The target is a DUF4252 domain-containing protein from Bacteroidia.

Target sequence: MKFQNIKIKLLLFAVLVSTCTSVHAQINWIKTKSKKSKISFELPEKPNIRNQELNSIKSEIFSHRDAANIFGIVASDFSAIDVDFNHSDPSEYYEQMKEGSLLSSDAILISEQSVVYKKLLGKEIVYTMMLGKHEYTYFKRFFFKDQFIYQFTIGGPTRMKQVLLDKKMLFFNSIQFE

Starting binder sequence: MEEEIEELYIKLLIDNTFVMTYALEVGEDDEKVKKKMKKTEKKFDKVLNYIKKLMKIQKKLKKLQ

Co-folded model of the target and the binder:
């Protein structure tokens, strides 16, 4: 009950405070759910939502930009094309999607890796580009599911990469597929 | 050959989706970016329509066999 019990209680309190701060950081984020695109995710604020159709591919585009970060979600519906991404080997398509993301000519690939998210295979790339005089870092995840291709992007100034990494984890871990 | 044409078609459709992500990353309201995107969309549309026509012709020829 003496000194040993006080140390254990302080340790338990520190663990509890640590978990509570993580929950409070997520409370201010707003959930967006799209039945059309069969996804949901969380952003710091309501996104700007736009729909676009190019060459029979219908895309729903969600964006949010503030002073620190850029968030982008693109859900492209390939239902007009007879394709089932669930039962295809998408490895060549992931390579193409990586190359397409770097098409800005100023983008430098930093890393790439396969990811498994809630039993869905995807790919994550990290790249940089110069926006004006400042370097930005982007984290992008690609997923193929059913007749959809999904792209999830978060970016920010490279100088503030730790803030970007914290928000990346919140954003990417909020993604749900229907 | 027909498998290769179908693969090219799908790849071109996938490439088309990246124009939208680029605009989000650099700012979709930029006038220069909007003009570049519009030109790219027109070029992709023409190429994809041509490929789509080739795929239809290929299917018709296969039925005649």
């Amino acid at each position: 009950m003496k000194f040993q019990n006080i140390k254990i209680k302080l340790l338990l309190f520190a663990v509890l405070v640590s978990t509570c701060t993580s929950v409070h950081a997520q409370i201010n984020w707003i959930k967006t759910k799209s039945k059309k695109s069969k996804i949901s995710f969380e952003l710091p604020e309501k996104p700007n939502i736009r729909n676009q159709e190019l060459n029979s591919i219908k895309s729903e585009i969600f964006s949010h930009r503030d002073a620190a970060n850029i968030f982008g979600i693109v859900a492209s519906d390939f239902s007009a094309i007879d394709v089932d991404f669930n039962h295809s080997d998408p490895s060549e398509y992931y390579e193409q999607m990586k190359e397409g993301s770097l098409l800005s000519s100023d983008a430098i690939l930093i890393s790439e890796q396969s990811v498994v998210y809630k039993k869905l295979l995807g790919k994550e790339i990290v790249y940089t580009m110069m926006l004006g005089k400042h370097e930005y870092t982007y984290f992008k995840r690609f997923f193929f599911k059913d007749q959809f291709i999904y792209q999830f992007t978060i970016g920010g100034p490279t100088r503030m990469k730790q803030v970007l990494l914290d928000k990346k984890m919140l954003f990417f871990n909020s993604i749900q597929f229907e | 050959m027909e498998e290769e044409i179908e693969e090219l078609y799908i790849k071109l459709l996938i490439d088309n989706t990246f124009v939208m992500t680029y605009a989000l990353e650099v700012g979709e309201d930029d006038e220069k970016v909007k003009k570049k995107m519009k030109k790219t969309e027109k070029k992709f549309d023409k190429v994809l329509n041509y490929i789509k026509k080739l795929m239809k012709i290929q299917k018709k020829l296969k039925k005649l066999q």

All structures and outcomes here are computed predictions, and none has been measured in an experiment.

Would you expect D15K to help this binder engage the target? D15, in the binder's first helix, hydrogen-bonds to target Q96.

Result: Yes, predicted engagement improves. K15 lies against target Q96 and E99 and forms a salt bridge with E99. A long, positive side chain probably suits this acidic part of the target helix better than a short, negative one. This candidate becomes the template, the design on which further mutations are made.

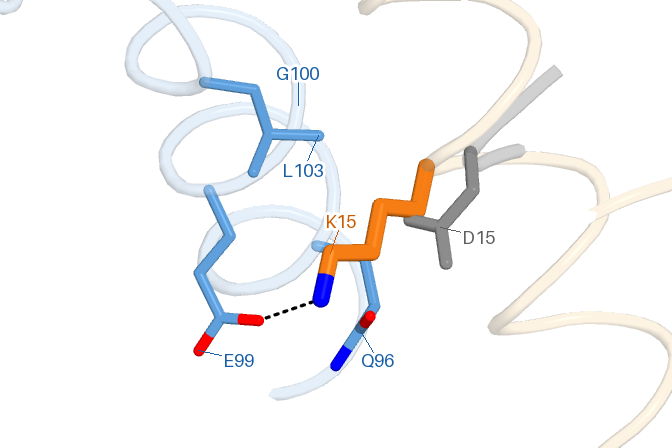
D15K near target Q96 and E99, with the old side chain gray, the new one orange and target residues blue. Throughout, dashed lines are the polar contacts of just the one model drawn; only those that persist from model to model count as bonds in the text.

Does the pair T17V and G27P disrupt the binder's association with the target? T17, in the first helix, only grazes target I57, S59, S76, F78 and Q151. G27, in the following loop, brushes target R65.

Result: No, predicted association is about the same. V17 packs against target I57 and F78, while P27 makes little contact and binder E28 loses its salt bridge to target R50. The mutations could each be neutral or could offset each other. Neither is kept.

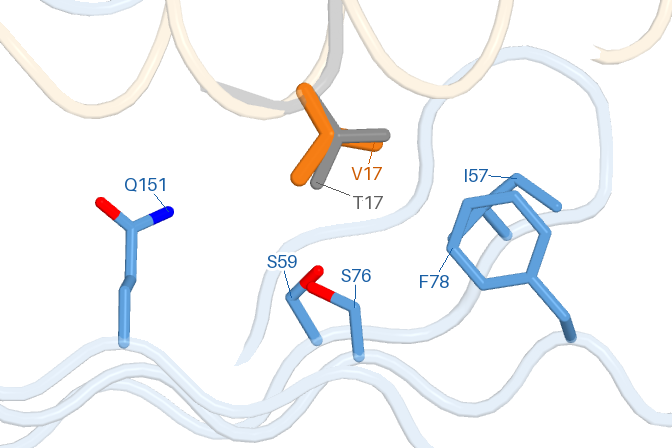
T17V with target I57, S59, S76, F78 and Q151.

Is the effect of F18Y on affinity positive, negative, or null? Binder F18 rests against M97 and G100 of a target helix and reaches target F142, I149 and Q151.

Result: Negative, in the prediction. Y18 touches target G100 and L103 but loses the other contacts. The added hydroxyl may fit poorly in this largely nonpolar site, displacing the ring. The template keeps F18.

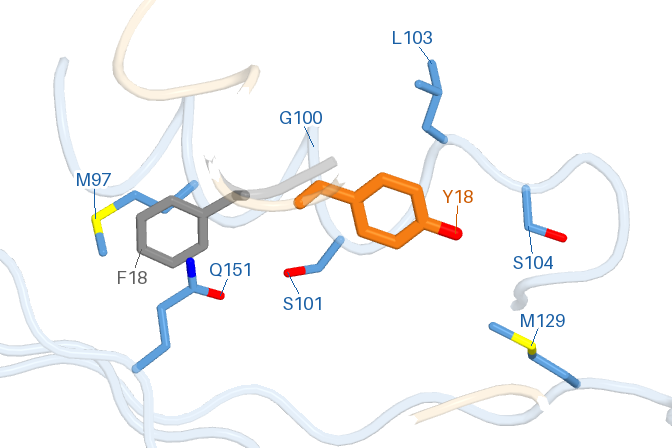
F18Y with target M97, G100, L103 and Q151.

Can I order E25K without worrying about losing binding? E25, at the end of the binder's first helix, forms a salt bridge with target K140, hydrogen-bonds to target Y127 and the backbones of R65 and Y138, and touches target T153.

Result: No, binding is predicted to drop. K25 finds no lasting partner. Reversing the charge removes the old interactions and probably invites repulsion from target K140. The mutation is dropped.

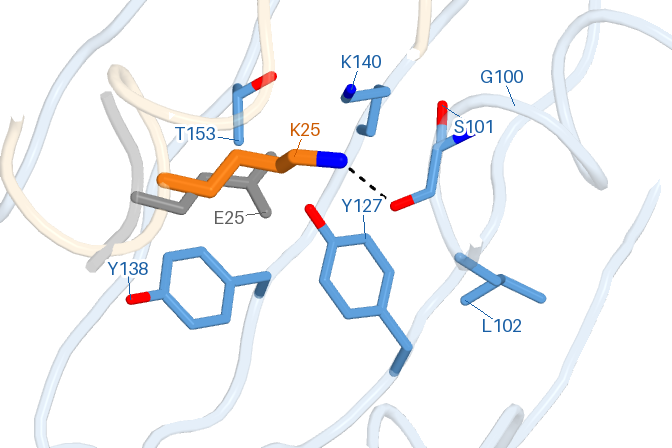
E25K with target Y127, Y138, K140 and T153.

Would you expect K15V with F18T to help this binder engage the target? Binder K15 touches target Q96 and pairs with E99, while F18 occupies the site by target M97, G100 and I149.

Result: No, predicted engagement seems unaffected. V15 touches only target Q96, and T18 retains target M97 and G100. Losing both a salt bridge and an aromatic ring has little net cost, which suggests the ring is dispensable, though one mutation may compensate for the other. The template stands.

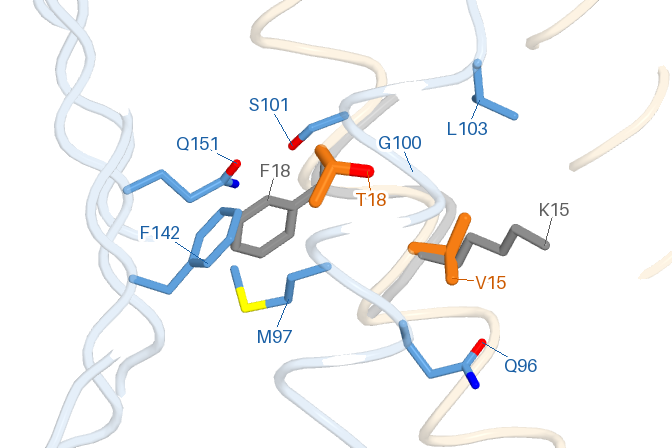
K15V and F18T with target Q96, M97, G100 and Q151.

Does E7D disrupt association? E7, early in the binder's first helix, touches and hydrogen-bonds to target Y93 and sits near the like-charged target E92.

Result: No, computed association is essentially unchanged. The shorter D7 loses target Y93 and remains near E92, so the contact with Y93 seems to contribute little here. E7 stays.

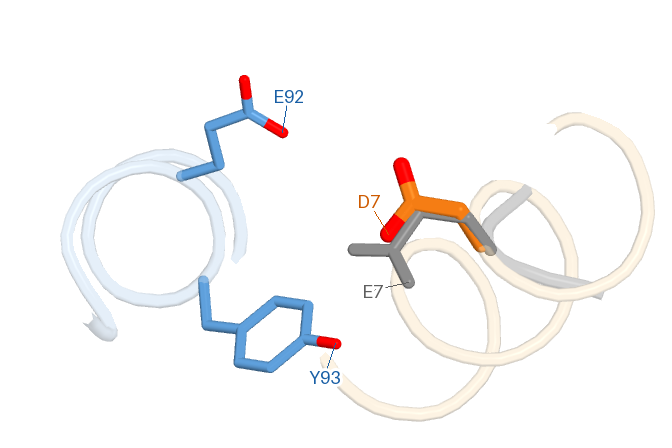
E7D beside target E92 and Y93.

Is the effect of F18A with Y22Q on affinity positive, negative, or null? Binder F18 contacts target M97, G100, F142, I149 and Q151. One helical turn along, Y22 leans on target S104.

Result: Positive, as modelled. A18 still touches target M97 and G100, while Q22 hydrogen-bonds to target S104 and the backbones of G100 and S101. Replacing two bulky rings may let the helices settle together, with glutamine satisfying exposed polar groups. Neither mutation can take the credit alone, and both enter the template.

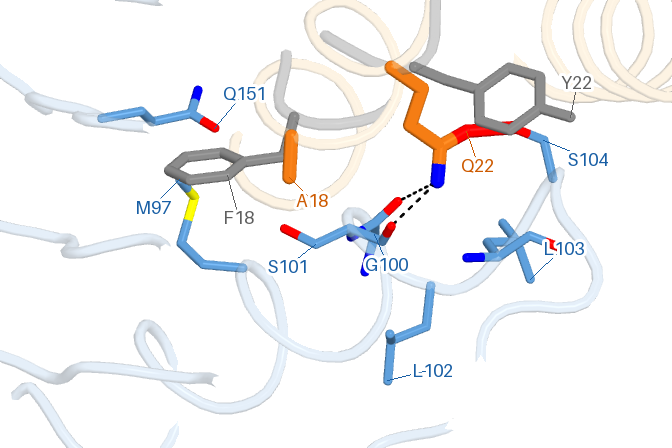
F18A and Y22Q with target M97, G100, S101 and S104.

Can I order L13K without worrying about losing binding? L13, in the binder's first helix, nestles against target N55, I57, F78 and I81.

Result: No, the prediction is weaker binding. K13 still touches target I57, F78 and I81 and adds a hydrogen bond to the backbone of N55. That bond probably cannot repay the cost of placing a charge beside a hydrophobic patch. L13 is retained.

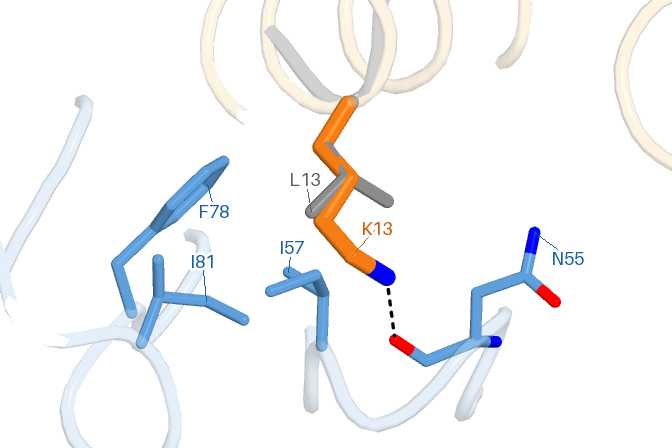
L13K with target N55, I57, F78 and I81.

Would you expect K11N to help engagement? K11, in the binder's first helix, lies against target E92 and Q96 and forms a salt bridge with E92.

Result: No, modelled engagement is about the same. N11 keeps target Q96 but loses E92, and binder I10 loses touch with target Y93. Salt bridges exposed to water often contribute little, which may be the case here. The template keeps K11.

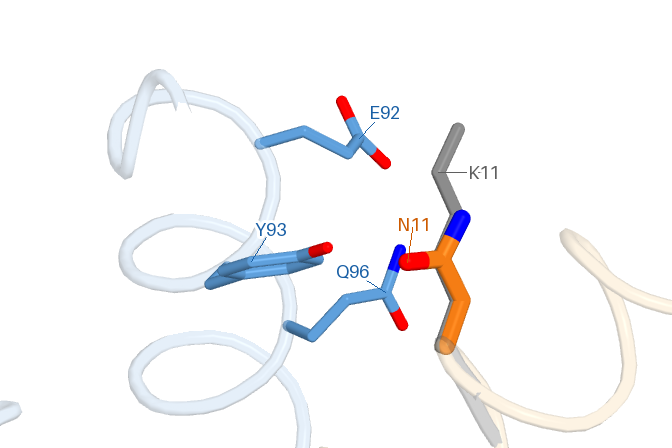
K11N with target E92, Y93 and Q96.

Does E25F disrupt association? In the current template, binder E25 pairs with target K140, hydrogen-bonds to target Y127 and the backbone of Y138, and touches target T153.

Result: No, association is predicted to improve. F25 packs against I70 and G72 on a target strand, where glycine's lack of a side chain plausibly leaves room for a ring. Meanwhile binder Q22 takes over hydrogen bonding to target Y127 and K140, though it loses its bond to S104. Lysine lost the old contacts and gained nothing, whereas phenylalanine appears to find a better site. E25F joins the template.

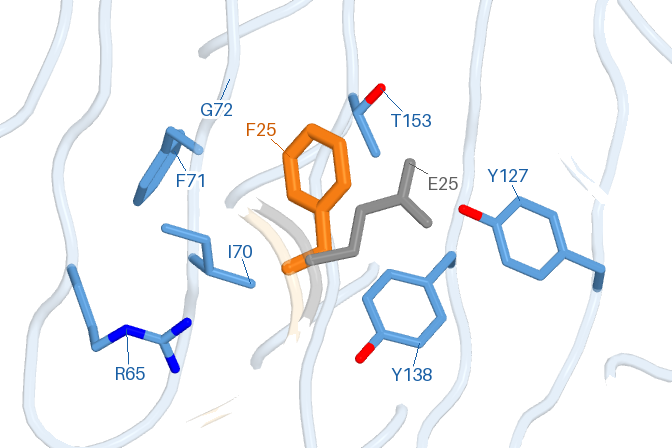
E25F with target I70, G72, Y127 and Y138.

Is the effect of T21E on affinity positive, negative, or null? T21, in the binder's first helix, sits against V74 on the target's sheet.

Result: Negative, by prediction. E21 keeps target V74, touches Q151, and gains a salt bridge to target K140 and a hydrogen bond to T153. The new contacts do not account for the decline. One possibility is that stripping water from a carboxylate costs more here than those bonds return. T21 stays.

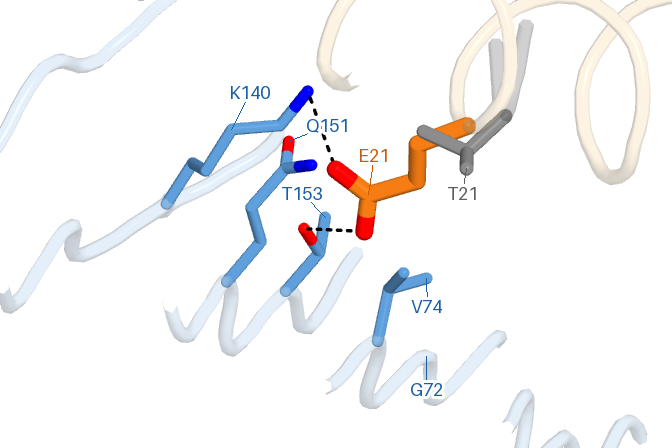
T21E with target V74, K140, Q151 and T153.

Can I order A18T without worrying about losing binding? Binder A18 touches M97 and G100 on the target helix.

Result: Yes, predicted binding improves. T18 keeps both contacts and adds target S101 and Q151. Threonine seems to fill space that alanine leaves empty, without the bulk of a ring. Its earlier, neutral appearance came alongside K15V and in a different template. A18T is carried forward.

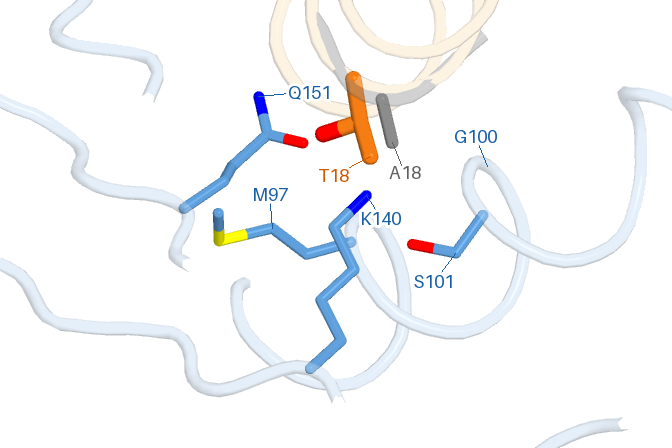
A18T with target M97, G100, S101 and Q151.

Would you expect L24Y with G27P to help engagement? L24, late in the binder's first helix, packs against target I61 and has a backbone hydrogen bond with target R50. Binder G27 lightly touches target L131 and Y138.

Result: No, predicted engagement is far worse. Y24 contacts target R50 and I61 and hydrogen-bonds to Q52, and P27 meets target I70 and L131. However, binder F25 loses its backbone hydrogen bond with target R65, and K15 loses its bond to target Q96. A larger ring and a stiffer loop may shift the helix, but this candidate cannot separate their effects. Neither is kept.

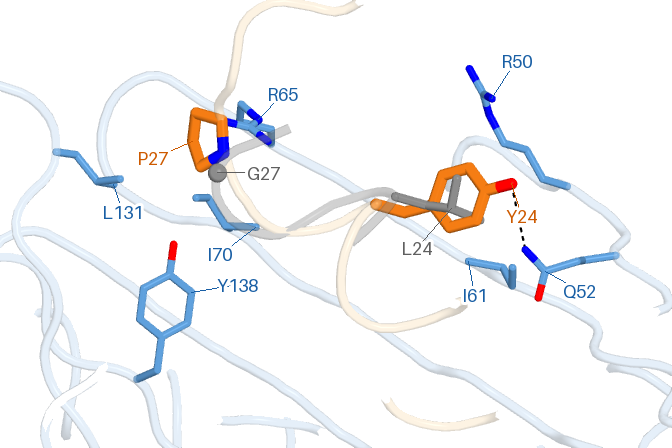
L24Y and G27P with target R50, Q52, I61, I70 and L131.

Does T21G disrupt association? Binder T21 now packs against target V74 and hydrogen-bonds to target Q151.

Result: Yes, predicted association is severely disrupted. G21 scarcely reaches target V74 and has no hydroxyl to offer Q151. Glycine probably leaves a gap and may also weaken the helix. Taken with T21E, this suggests that the site prefers a compact, uncharged side chain. The template is unchanged.

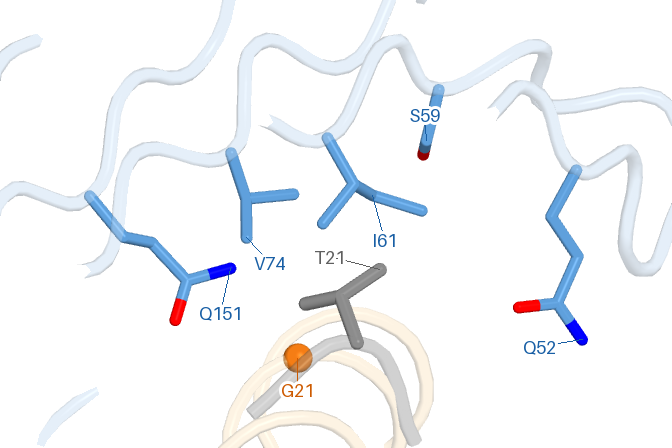
T21G with target I61, V74 and Q151.

Is the effect of G27P alone on affinity positive, negative, or null? G27, in the binder's loop, makes only glancing contact with target L131 and Y138.

Result: Negative, as computed. P27 packs against target L131 and Y136, but farther away binder E7 and I10 lose contact with target Y93. Proline restricts the backbone and may alter how the helix sits. Since it was tolerated alongside T17V in an earlier template, its cost seems to depend on context. G27 stays.

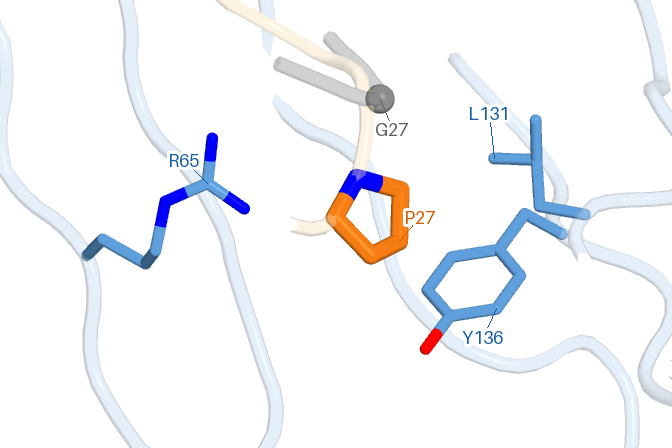
G27P with target R65, L131 and Y136, the old binder overlaid on the new pose.

Can I order N16Y with G27P without worrying about losing binding? N16, in the binder's first helix, just brushes target N55, and binder G27 sits loosely by target L131 and Y138.

Result: No, binding is expected to drop. Y16 gains target L54, and P27 again meets target L131 and Y136, while binder I14 loses target Q96 and K15 loses target L103. G27P alone also fared worse, so the tyrosine need not be harmful, but it does not rescue the candidate. Neither mutation is kept.

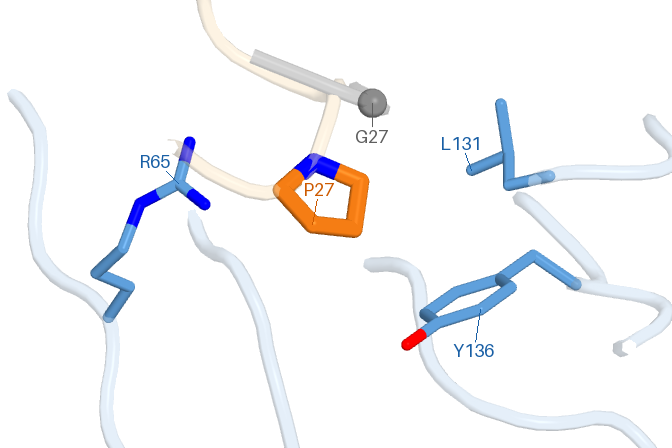
G27P near target R65, L131 and Y136, with the previous binder superimposed on the new pose.

The best design is the template carrying D15K, F18T (reached through alanine), Y22Q and E25F. Its predicted binding is far better than that of the starting binder, and its interface is modelled with confidence.

Final sequence: MEEEIEELYIKLLIKNTTVMTQALFVGEDDEKVKKKMKKTEKKFDKVLNYIKKLMKIQKKLKKLQ

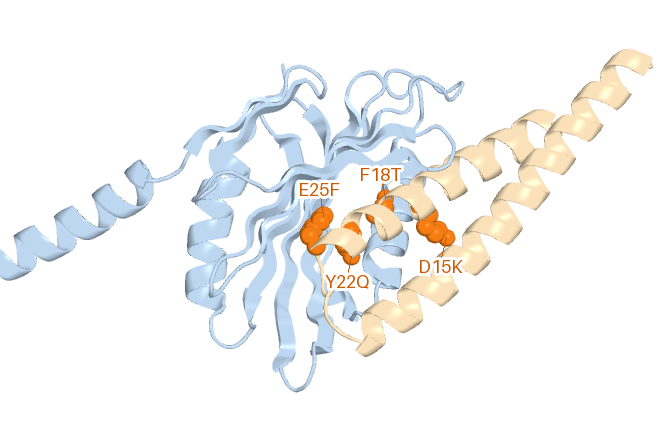
The final complex, with the target pale blue, the binder pale orange and side chains that differ from the start as orange spheres.

For this target, the predictions favor a helix that lies against both the sheet and the helix bearing M97 and G100. Binder L13 should stay hydrophobic against target I57 and I81. Binder I14 makes extensive contact with target F78, Y93, M97 and I149, though it was never varied. Position 15 favors lysine over aspartate near target E99, and position 25 favors phenylalanine over target I70 and G72.

Between them, the predictions favor modest, uncharged side chains: threonine at binder position 18 against target M97 and G100, and threonine at 21 against target V74 and Q151. Glutamine at 22 supplies hydrogen bonds to target S101, S104, Y127 and K140, although its contribution was not isolated. Binder positions 7 and 11 tolerate the shorter polar residues tried.

The predictions argue against lysine at binder positions 13 or 25, tyrosine at 18, glutamate or glycine at 21, and, in the final template, proline at 27, especially alongside tyrosine at 24. Several of these add hydrogen bonds or a salt bridge and still fare worse, so a side chain's fit to its surroundings appears to matter more than the new contacts it makes.